# Reading a minibinder's interface with WhiB

Our starting design is a 73-residue minibinder that lies against its target mainly through its second and third helices. The target is the transcriptional regulator WhiB from Actinopolyspora mortivallis. Every structure and binding outcome here is computed rather than measured.

Target sequence: MDTMSTDWQHRASCRDQDPELFFPVSEVGPGAQQVQRAKAVCASCPVRSECLAYAQSHGLDFGIFGGMTPDERRKSARRARRSTASNGAQSSTARQ

Starting design: PREEMARLARRLIKASDDLIGIRAAQVQLRRFERDPSRRYARRLVKEGVVVSRGVKDTRRARRILRRLRALVQ

In silico complex, binder last:
């Protein structure tokens, strides 16, 4: 039932795909197309939210999980950390 | 040391029940085997930590990770 369990992984749509699809070397150029393809698979995945929770709880630095790139996950984590800290003149960028 | 890193990573993969961790580690292992650079060695260690969380024998997993980390240093 919890996101630390691996039972949900058997239902993931990415199991039908080459694992390399979800680990683009770059997010630009040819990598951008690969990122879009991976995100499309994740968008149709019945366990997308569990996959994202897995990636965030394990602190994954690589790969597309739950439809998010590593950069997107890092920005989200940094924003969460900054929102709990008391910062004076620190400028915040608009989003993740 | 390259063959030893690959052997250690494969041990973690074989012992783990974490399918996503296994898939991630297999990608980085394949990349490391094609290009045993320091960059991919470090990635393999990072994915080894992830996949090791699915290993029931935590002392064995910790010992393997320790050896794996030492080889990257």
């Amino acid at each position: 039932m919890d996101t630390m369990s691996t039972d949900w992984q058997h239902r993931a749509s990415c199991r039908d795909q080459d694992p390399e699809l979800f680990f683009p070397v770059s997010e630009v150029g040819p990598g951008a197309q690969q990122v879009q393809r991976a995100k499309a698979v994740c968008a149709s995945c019945p366990v997308r939210s569990e996959c994202l929770a897995y990636a965030q709880s394990h602190g994954l630095d690589f790969g597309i999980f739950g439809g998010m790139t590593p950069d997107e996950r890092r920005k989200s984590a940094r924003r969460a950390r900054r929102s709990t800290a008391s910062n004076g003149a620190q400028s915040s960028t608009a989003r993740q | 040391p390259r063959e030893e890193m690959a052997r250690l990573a494969r041990r973690l993969i074989k012992a783990s029940d974490d399918l996503i961790g296994i898939r991630a580690a297999q990608v980085q292992l394949r990349r490391f085997e094609r290009d045993p650079s320091r960059r991919y060695a470090r990635r393999l260690v990072k994915e080894g930590v992830v996949v090791s969380r699915g290993v029931k024998d935590t002392r064995r997993a910790r010992r393997i990770l320790r050896r794996l980390r030492a080889l990257v240093q």

The binder's Asp18 hydrogen-bonds to target Gln9 and Tyr54, while its Ile20 nestles against target Trp8, Gln9, Tyr54 and Phe65. The rest of helix 2 runs past target Pro19, Glu20 and Phe23, and helix 3 meets target His58 and the loop around Phe62. Each candidate makes swaps in the binder and is compared with the baseline, the best design so far.

## I20M

Q: Is I20M likely to make the binder stickier toward the target?

A: Yes, likely stickier, and it becomes the baseline. At the start of helix 2, methionine keeps isoleucine's contacts with target Trp8, Gln9 and Tyr54, and trades Phe65 for Cys14. Its longer, unbranched chain may suit this largely nonpolar pocket better.

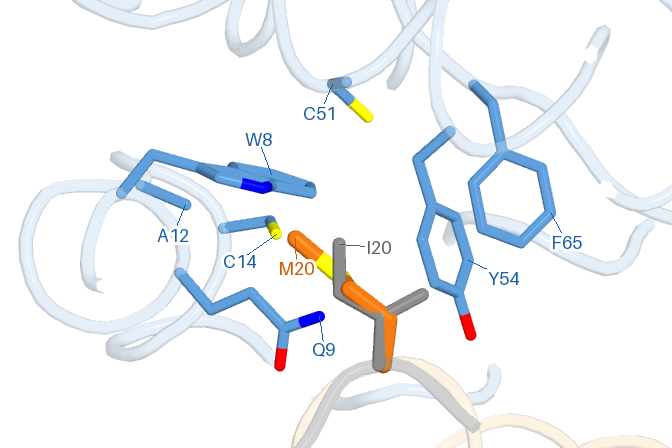
I20M, with the old side chain gray, the new one orange and target residues, including Trp8, Cys14 and Tyr54, blue. Dashes in these pictures mark polar contacts in a single prediction; only those that persist from model to model count as bonds in the text.

## R23K

Q: Is binding enhanced by the R23K variant?

A: No, it is predicted to be diminished. In helix 2, Arg23 hydrogen-bonds to the backbone of target Cys14 and Gln17 and rests against Pro19. Lysine keeps only the Cys14 bond, though that change alone may not explain the decline.

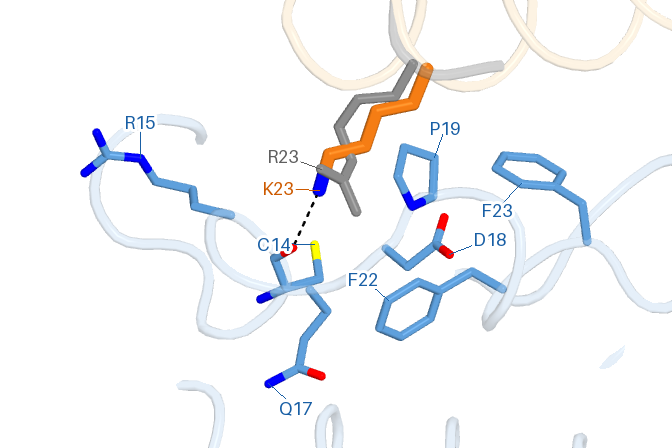
R23K beside target Cys14, Gln17 and Pro19.

## R31E

Q: Does R31E represent an improvement in binding?

A: No, a predicted regression. Arg31, further along helix 2, forms a salt bridge with target Glu20, lies against target Phe23 and hydrogen-bonds to its backbone. Glutamate loses all this and puts a negative charge near target Glu20, probably repelling it.

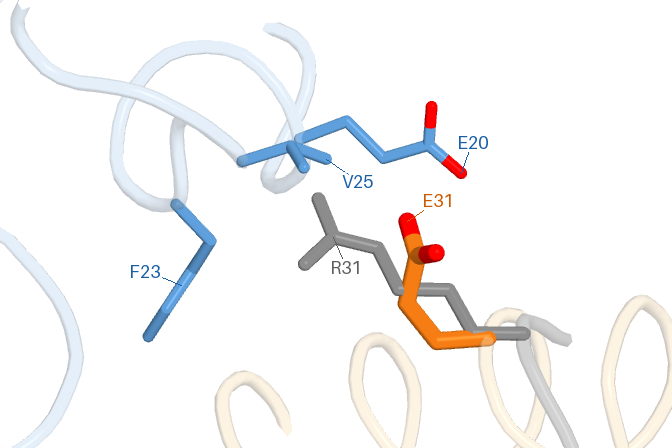
R31E with target Glu20 and Phe23.

## M20I and R59E

Q: Does binding rise after M20I and R59E together?

A: No, computed binding falls. Restoring isoleucine exchanges target Cys14 for Phe65 again. Binder position 59, in helix 4, makes no lasting target contact either way. Undoing the methionine could account for the fall, so we cannot judge R59E separately.

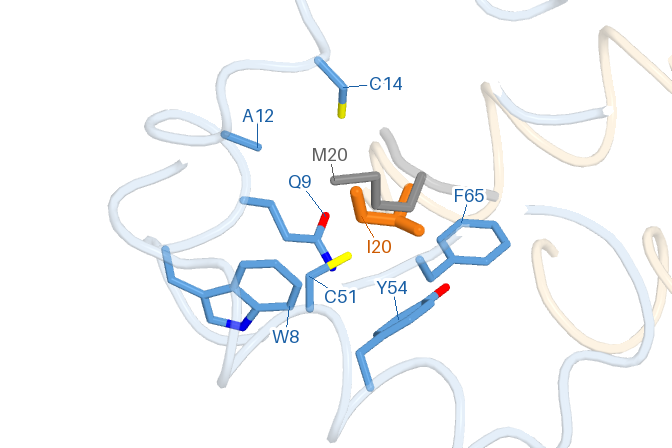
M20I among target Trp8, Cys14, Tyr54 and Phe65.

## M20I and K46R

Q: Does pairing M20I with K46R favour binding or disfavour it?

A: The prediction disfavours it. Isoleucine again gives up target Cys14. In helix 3, arginine preserves Lys46's salt bridge to target Asp61 but leaves Phe62. Whatever K46R does alone, it does not make up for the reversion.

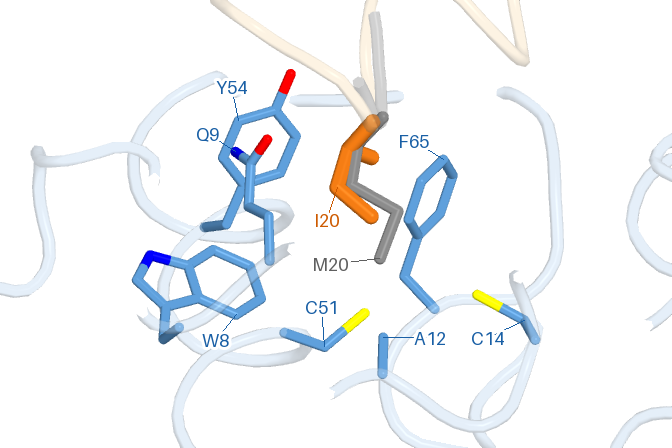
M20I near target Gln9, Cys14 and Phe65.

## R31D

Q: Does R31D leave the binder binding better or worse than the baseline?

A: Worse, as modelled. Like glutamate, aspartate gives up Arg31's hold on target Glu20 and Phe23 and sets like charges close together. Shortening the acid apparently does not solve the problem.

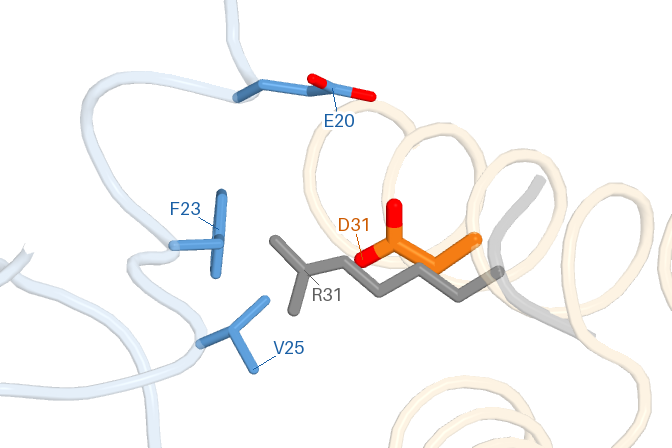
R31D near target Glu20 and Phe23.

## D18W

Q: Is D18W likely to make the binder stickier?

A: No, likely less sticky. From the loop before helix 2, Asp18 hydrogen-bonds to target Gln9 and Tyr54. Tryptophan leans on target Tyr54 and His58 without those bonds, and binder Arg53 loses His58. Bulk seems a poor substitute for a precise polar fit.

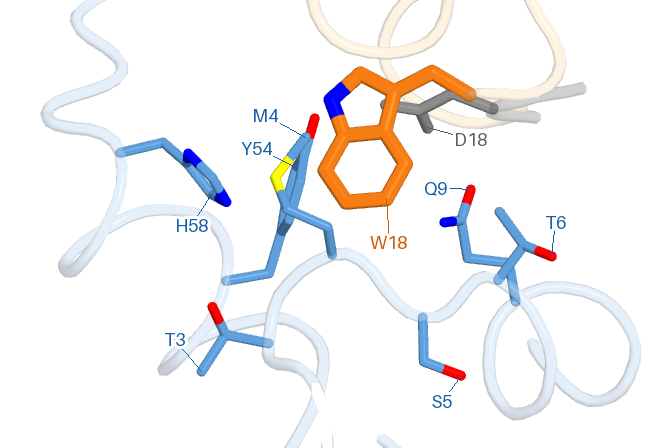
D18W with target Gln9, Tyr54 and His58.

## D17G and R53K

Q: Is binding enhanced by D17G together with R53K?

A: Yes, it is predicted to be enhanced, and both swaps enter the baseline. Loop residue Asp17 has no stable target contact, and glycine only grazes target Thr6. In helix 3, Lys53 stays against target His58 without arginine's hydrogen bond. Binder Met20 adds target Phe65, and binder Val50 adds His58. A more adaptable loop might help the binder settle, but neither swap can take the credit alone.

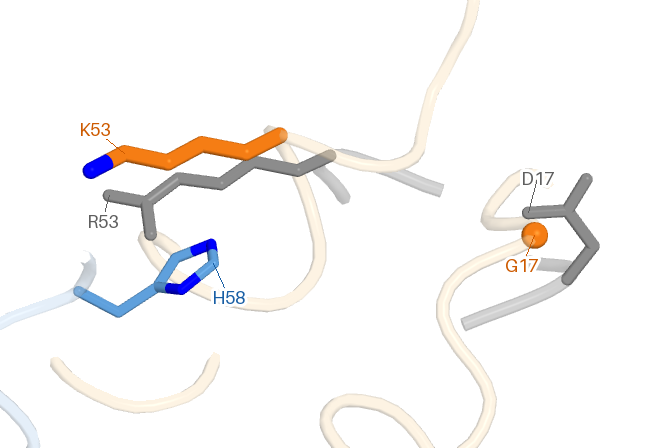
The R53K and D17G candidate, with target His58.

## R23F

Q: Does R23F represent an improvement in binding?

A: No, a large predicted regression. The new ring touches target Cys14, Pro19, Phe22 and Phe23, but arginine's hydrogen bond to the Cys14 backbone goes. Binder Arg43 and Lys46 also leave target Phe62. Perhaps the rigid ring shifts the whole binder, so extra local contact need not mean a better fit.

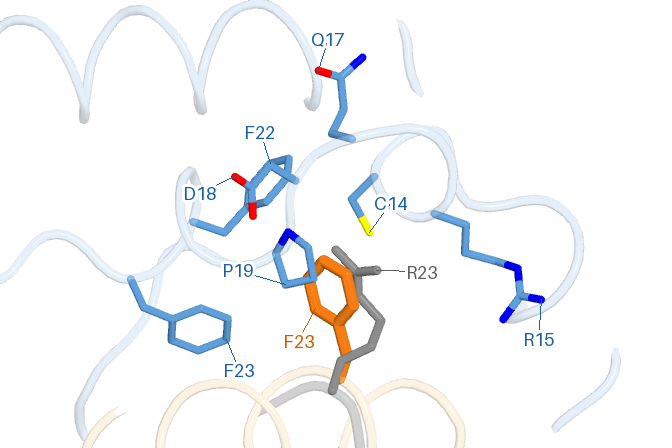
R23F among target Cys14, Pro19, Phe22 and Phe23.

## M20K

Q: Does binding rise after M20K?

A: No, it falls sharply in the prediction. Lysine retains most of methionine's neighbours but loses target Cys14. Isoleucine also lacks that contact, so the additional problem is plausibly a charge confined among target Trp8, Tyr54 and Phe65.

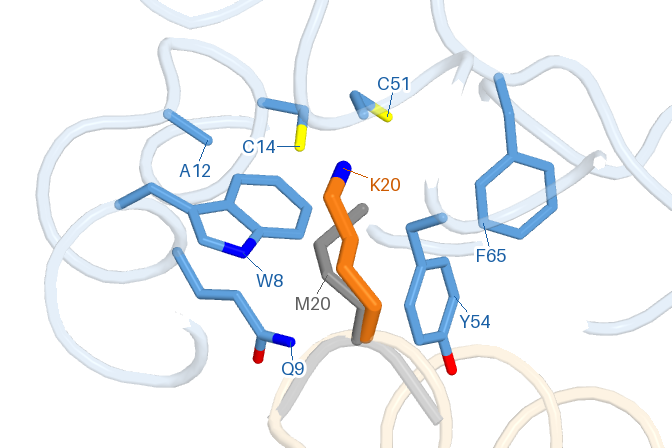
M20K among target Trp8, Cys14, Tyr54 and Phe65.

## R43L

Q: Does R43L favour binding or disfavour it?

A: It is expected to disfavour it. From helix 3, Arg43 lies against target Phe62, whereas leucine finds no steady partner. Binder Lys46 loses that ring too, although binder Gln28 gains it. Leucine may simply lack the reach.

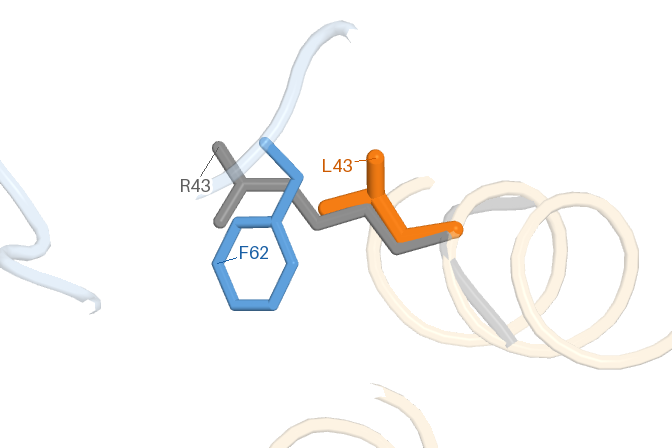
R43L and target Phe62.

## E47A

Q: Does E47A leave the binder binding better or worse than the baseline?

A: Far better, by prediction, so the baseline now includes Ala47. This helix 3 position only brushes target Phe62, before and after. Around it, binder Gln28 gains Phe62, and binder Lys46 exchanges its salt bridge with target Asp61 for a hydrogen bond to the Gly59 backbone. Binder Leu19 loses its packing against target Gln9 and His10. The contacts do not clearly explain so large a gain, but removing an acid near target Asp61 may ease repulsion.

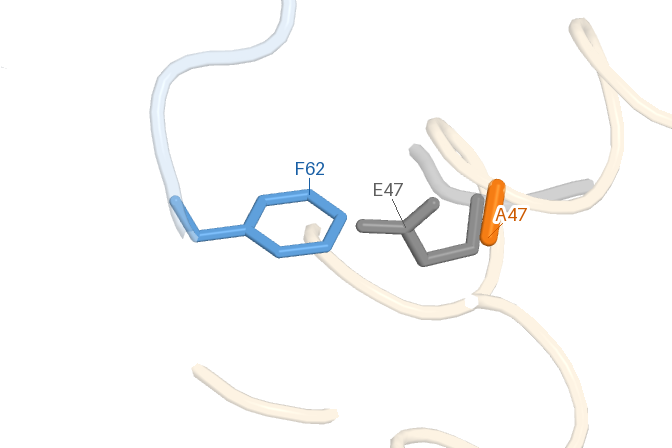
E47A beside target Phe62.

## D18F

Q: Is D18F likely to make the binder stickier?

A: No, likely much less sticky. Phenylalanine touches target Gln9 and Tyr54 but cannot replace aspartate's hydrogen bonds. Binder Met20 loses its packing against both, and binder Gly21 loses its backbone bond to Tyr54. The ring appears to unseat its neighbours.

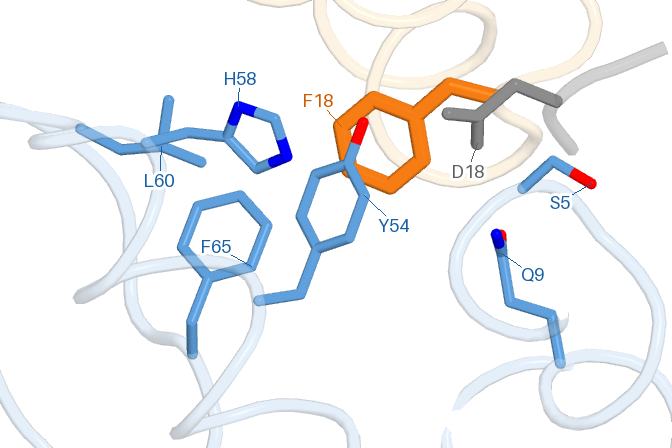
D18F with target Gln9 and Tyr54.

## R23S

Q: Is binding enhanced by the R23S variant?

A: No, predicted binding is essentially unaltered, and Arg23 stays. Serine gives up the bonds to target Cys14 and Gln17 and merely skims target Pro19 and Phe23. Those bonds therefore look dispensable. Lysine and phenylalanine may bring penalties of their own, which a small side chain avoids.

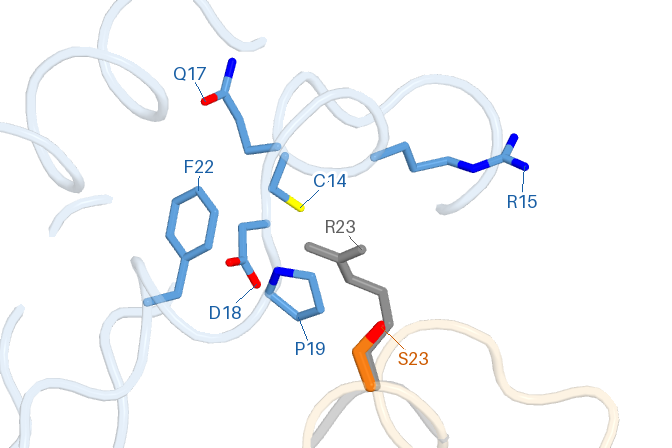
R23S near target Cys14, Gln17 and Pro19.

## Q28D

Q: Does Q28D represent an improvement in binding?

A: No, the model gives a large regression. Gln28 in helix 2 rests on target Phe62, which aspartate scarcely reaches. Binder Arg31 loses its salt bridge to target Glu20, and binder Lys46 leaves target Gly59 and Phe62 to pair with Asp61 again. A short, charged group probably suits this aromatic surface poorly.

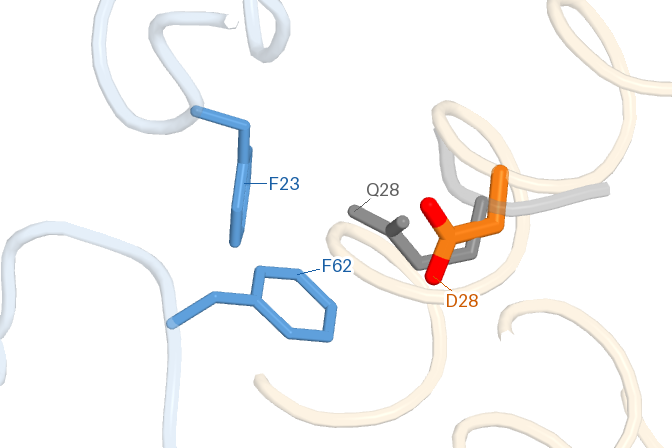
Q28D with target Phe23 and Phe62.

## R30H

Q: Does binding rise after R30H?

A: No, computed binding stays about flat, and Arg30 remains. Histidine gives up this helix 2 position's salt bridge and hardly meets target Glu20. The bridge may be expendable because binder Arg31 pairs with the same acid.

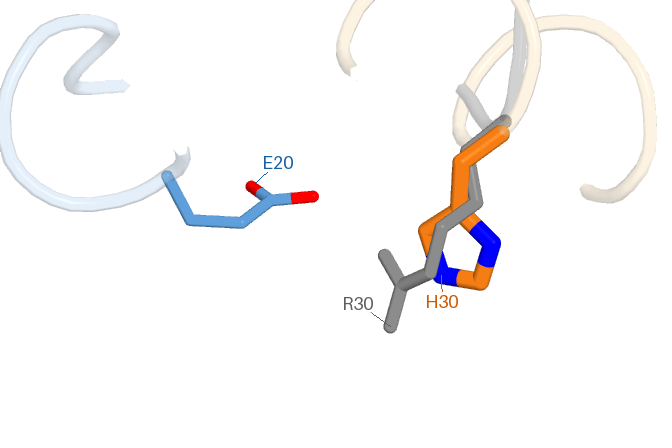
R30H beside target Glu20.

## D18E

Q: Does D18E favour binding or disfavour it?

A: The prediction disfavours it. Glutamate keeps aspartate's hydrogen bonds to target Gln9 and Tyr54, so lost contacts do not explain the result. Its extra length may make the same bonds harder to hold comfortably.

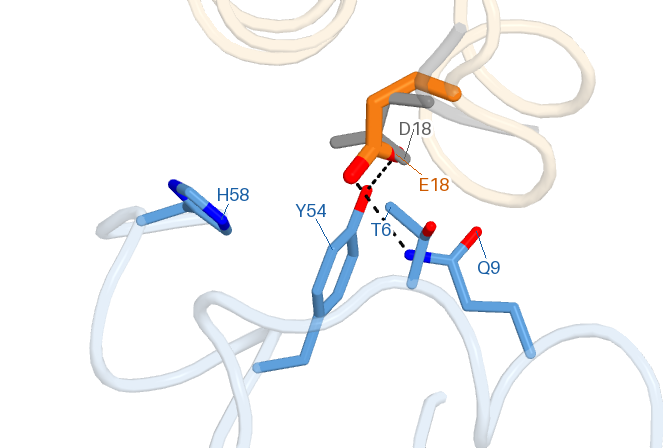
D18E with target Gln9 and Tyr54.

## The final design and what WhiB wants

The best design carries D17G, I20M, E47A and R53K. It is predicted to bind far better than the start, with a confidently modelled interface.

Final design: PREEMARLARRLIKASGDLMGIRAAQVQLRRFERDPSRRYARRLVKAGVVVSKGVKDTRRARRILRRLRALVQ

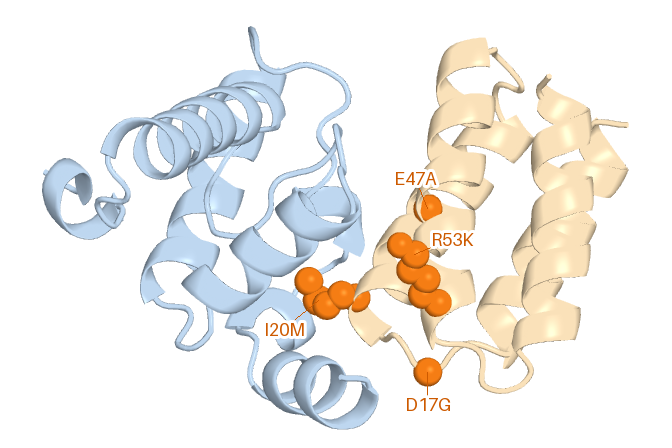
The final complex, with the target pale blue, the binder pale orange and side chains that differ from the start as orange spheres.

The predictions favour a flexible, nonpolar methionine at binder position 20, fitted among target Trp8, Cys14, Tyr54 and Phe65. Beside it, position 18 does best with a short aspartate bonding to target Gln9 and Tyr54. Binder Arg31 supplies positive charge for target Glu20, while binder Gln28, Arg43 and Lys46 gather around target Phe62, with a small, neutral alanine at 47. Binder Gly17 and Lys53 are supported only as a pair.

There is some freedom at binder position 30, which accepts histidine, and at 23, which accepts serine but not lysine or phenylalanine. The predictions argue against lysine at 20, longer or aromatic side chains at 18, leucine at 43, and acids at 28, 31 or 47, where the binder faces the acidic and aromatic surface of WhiB.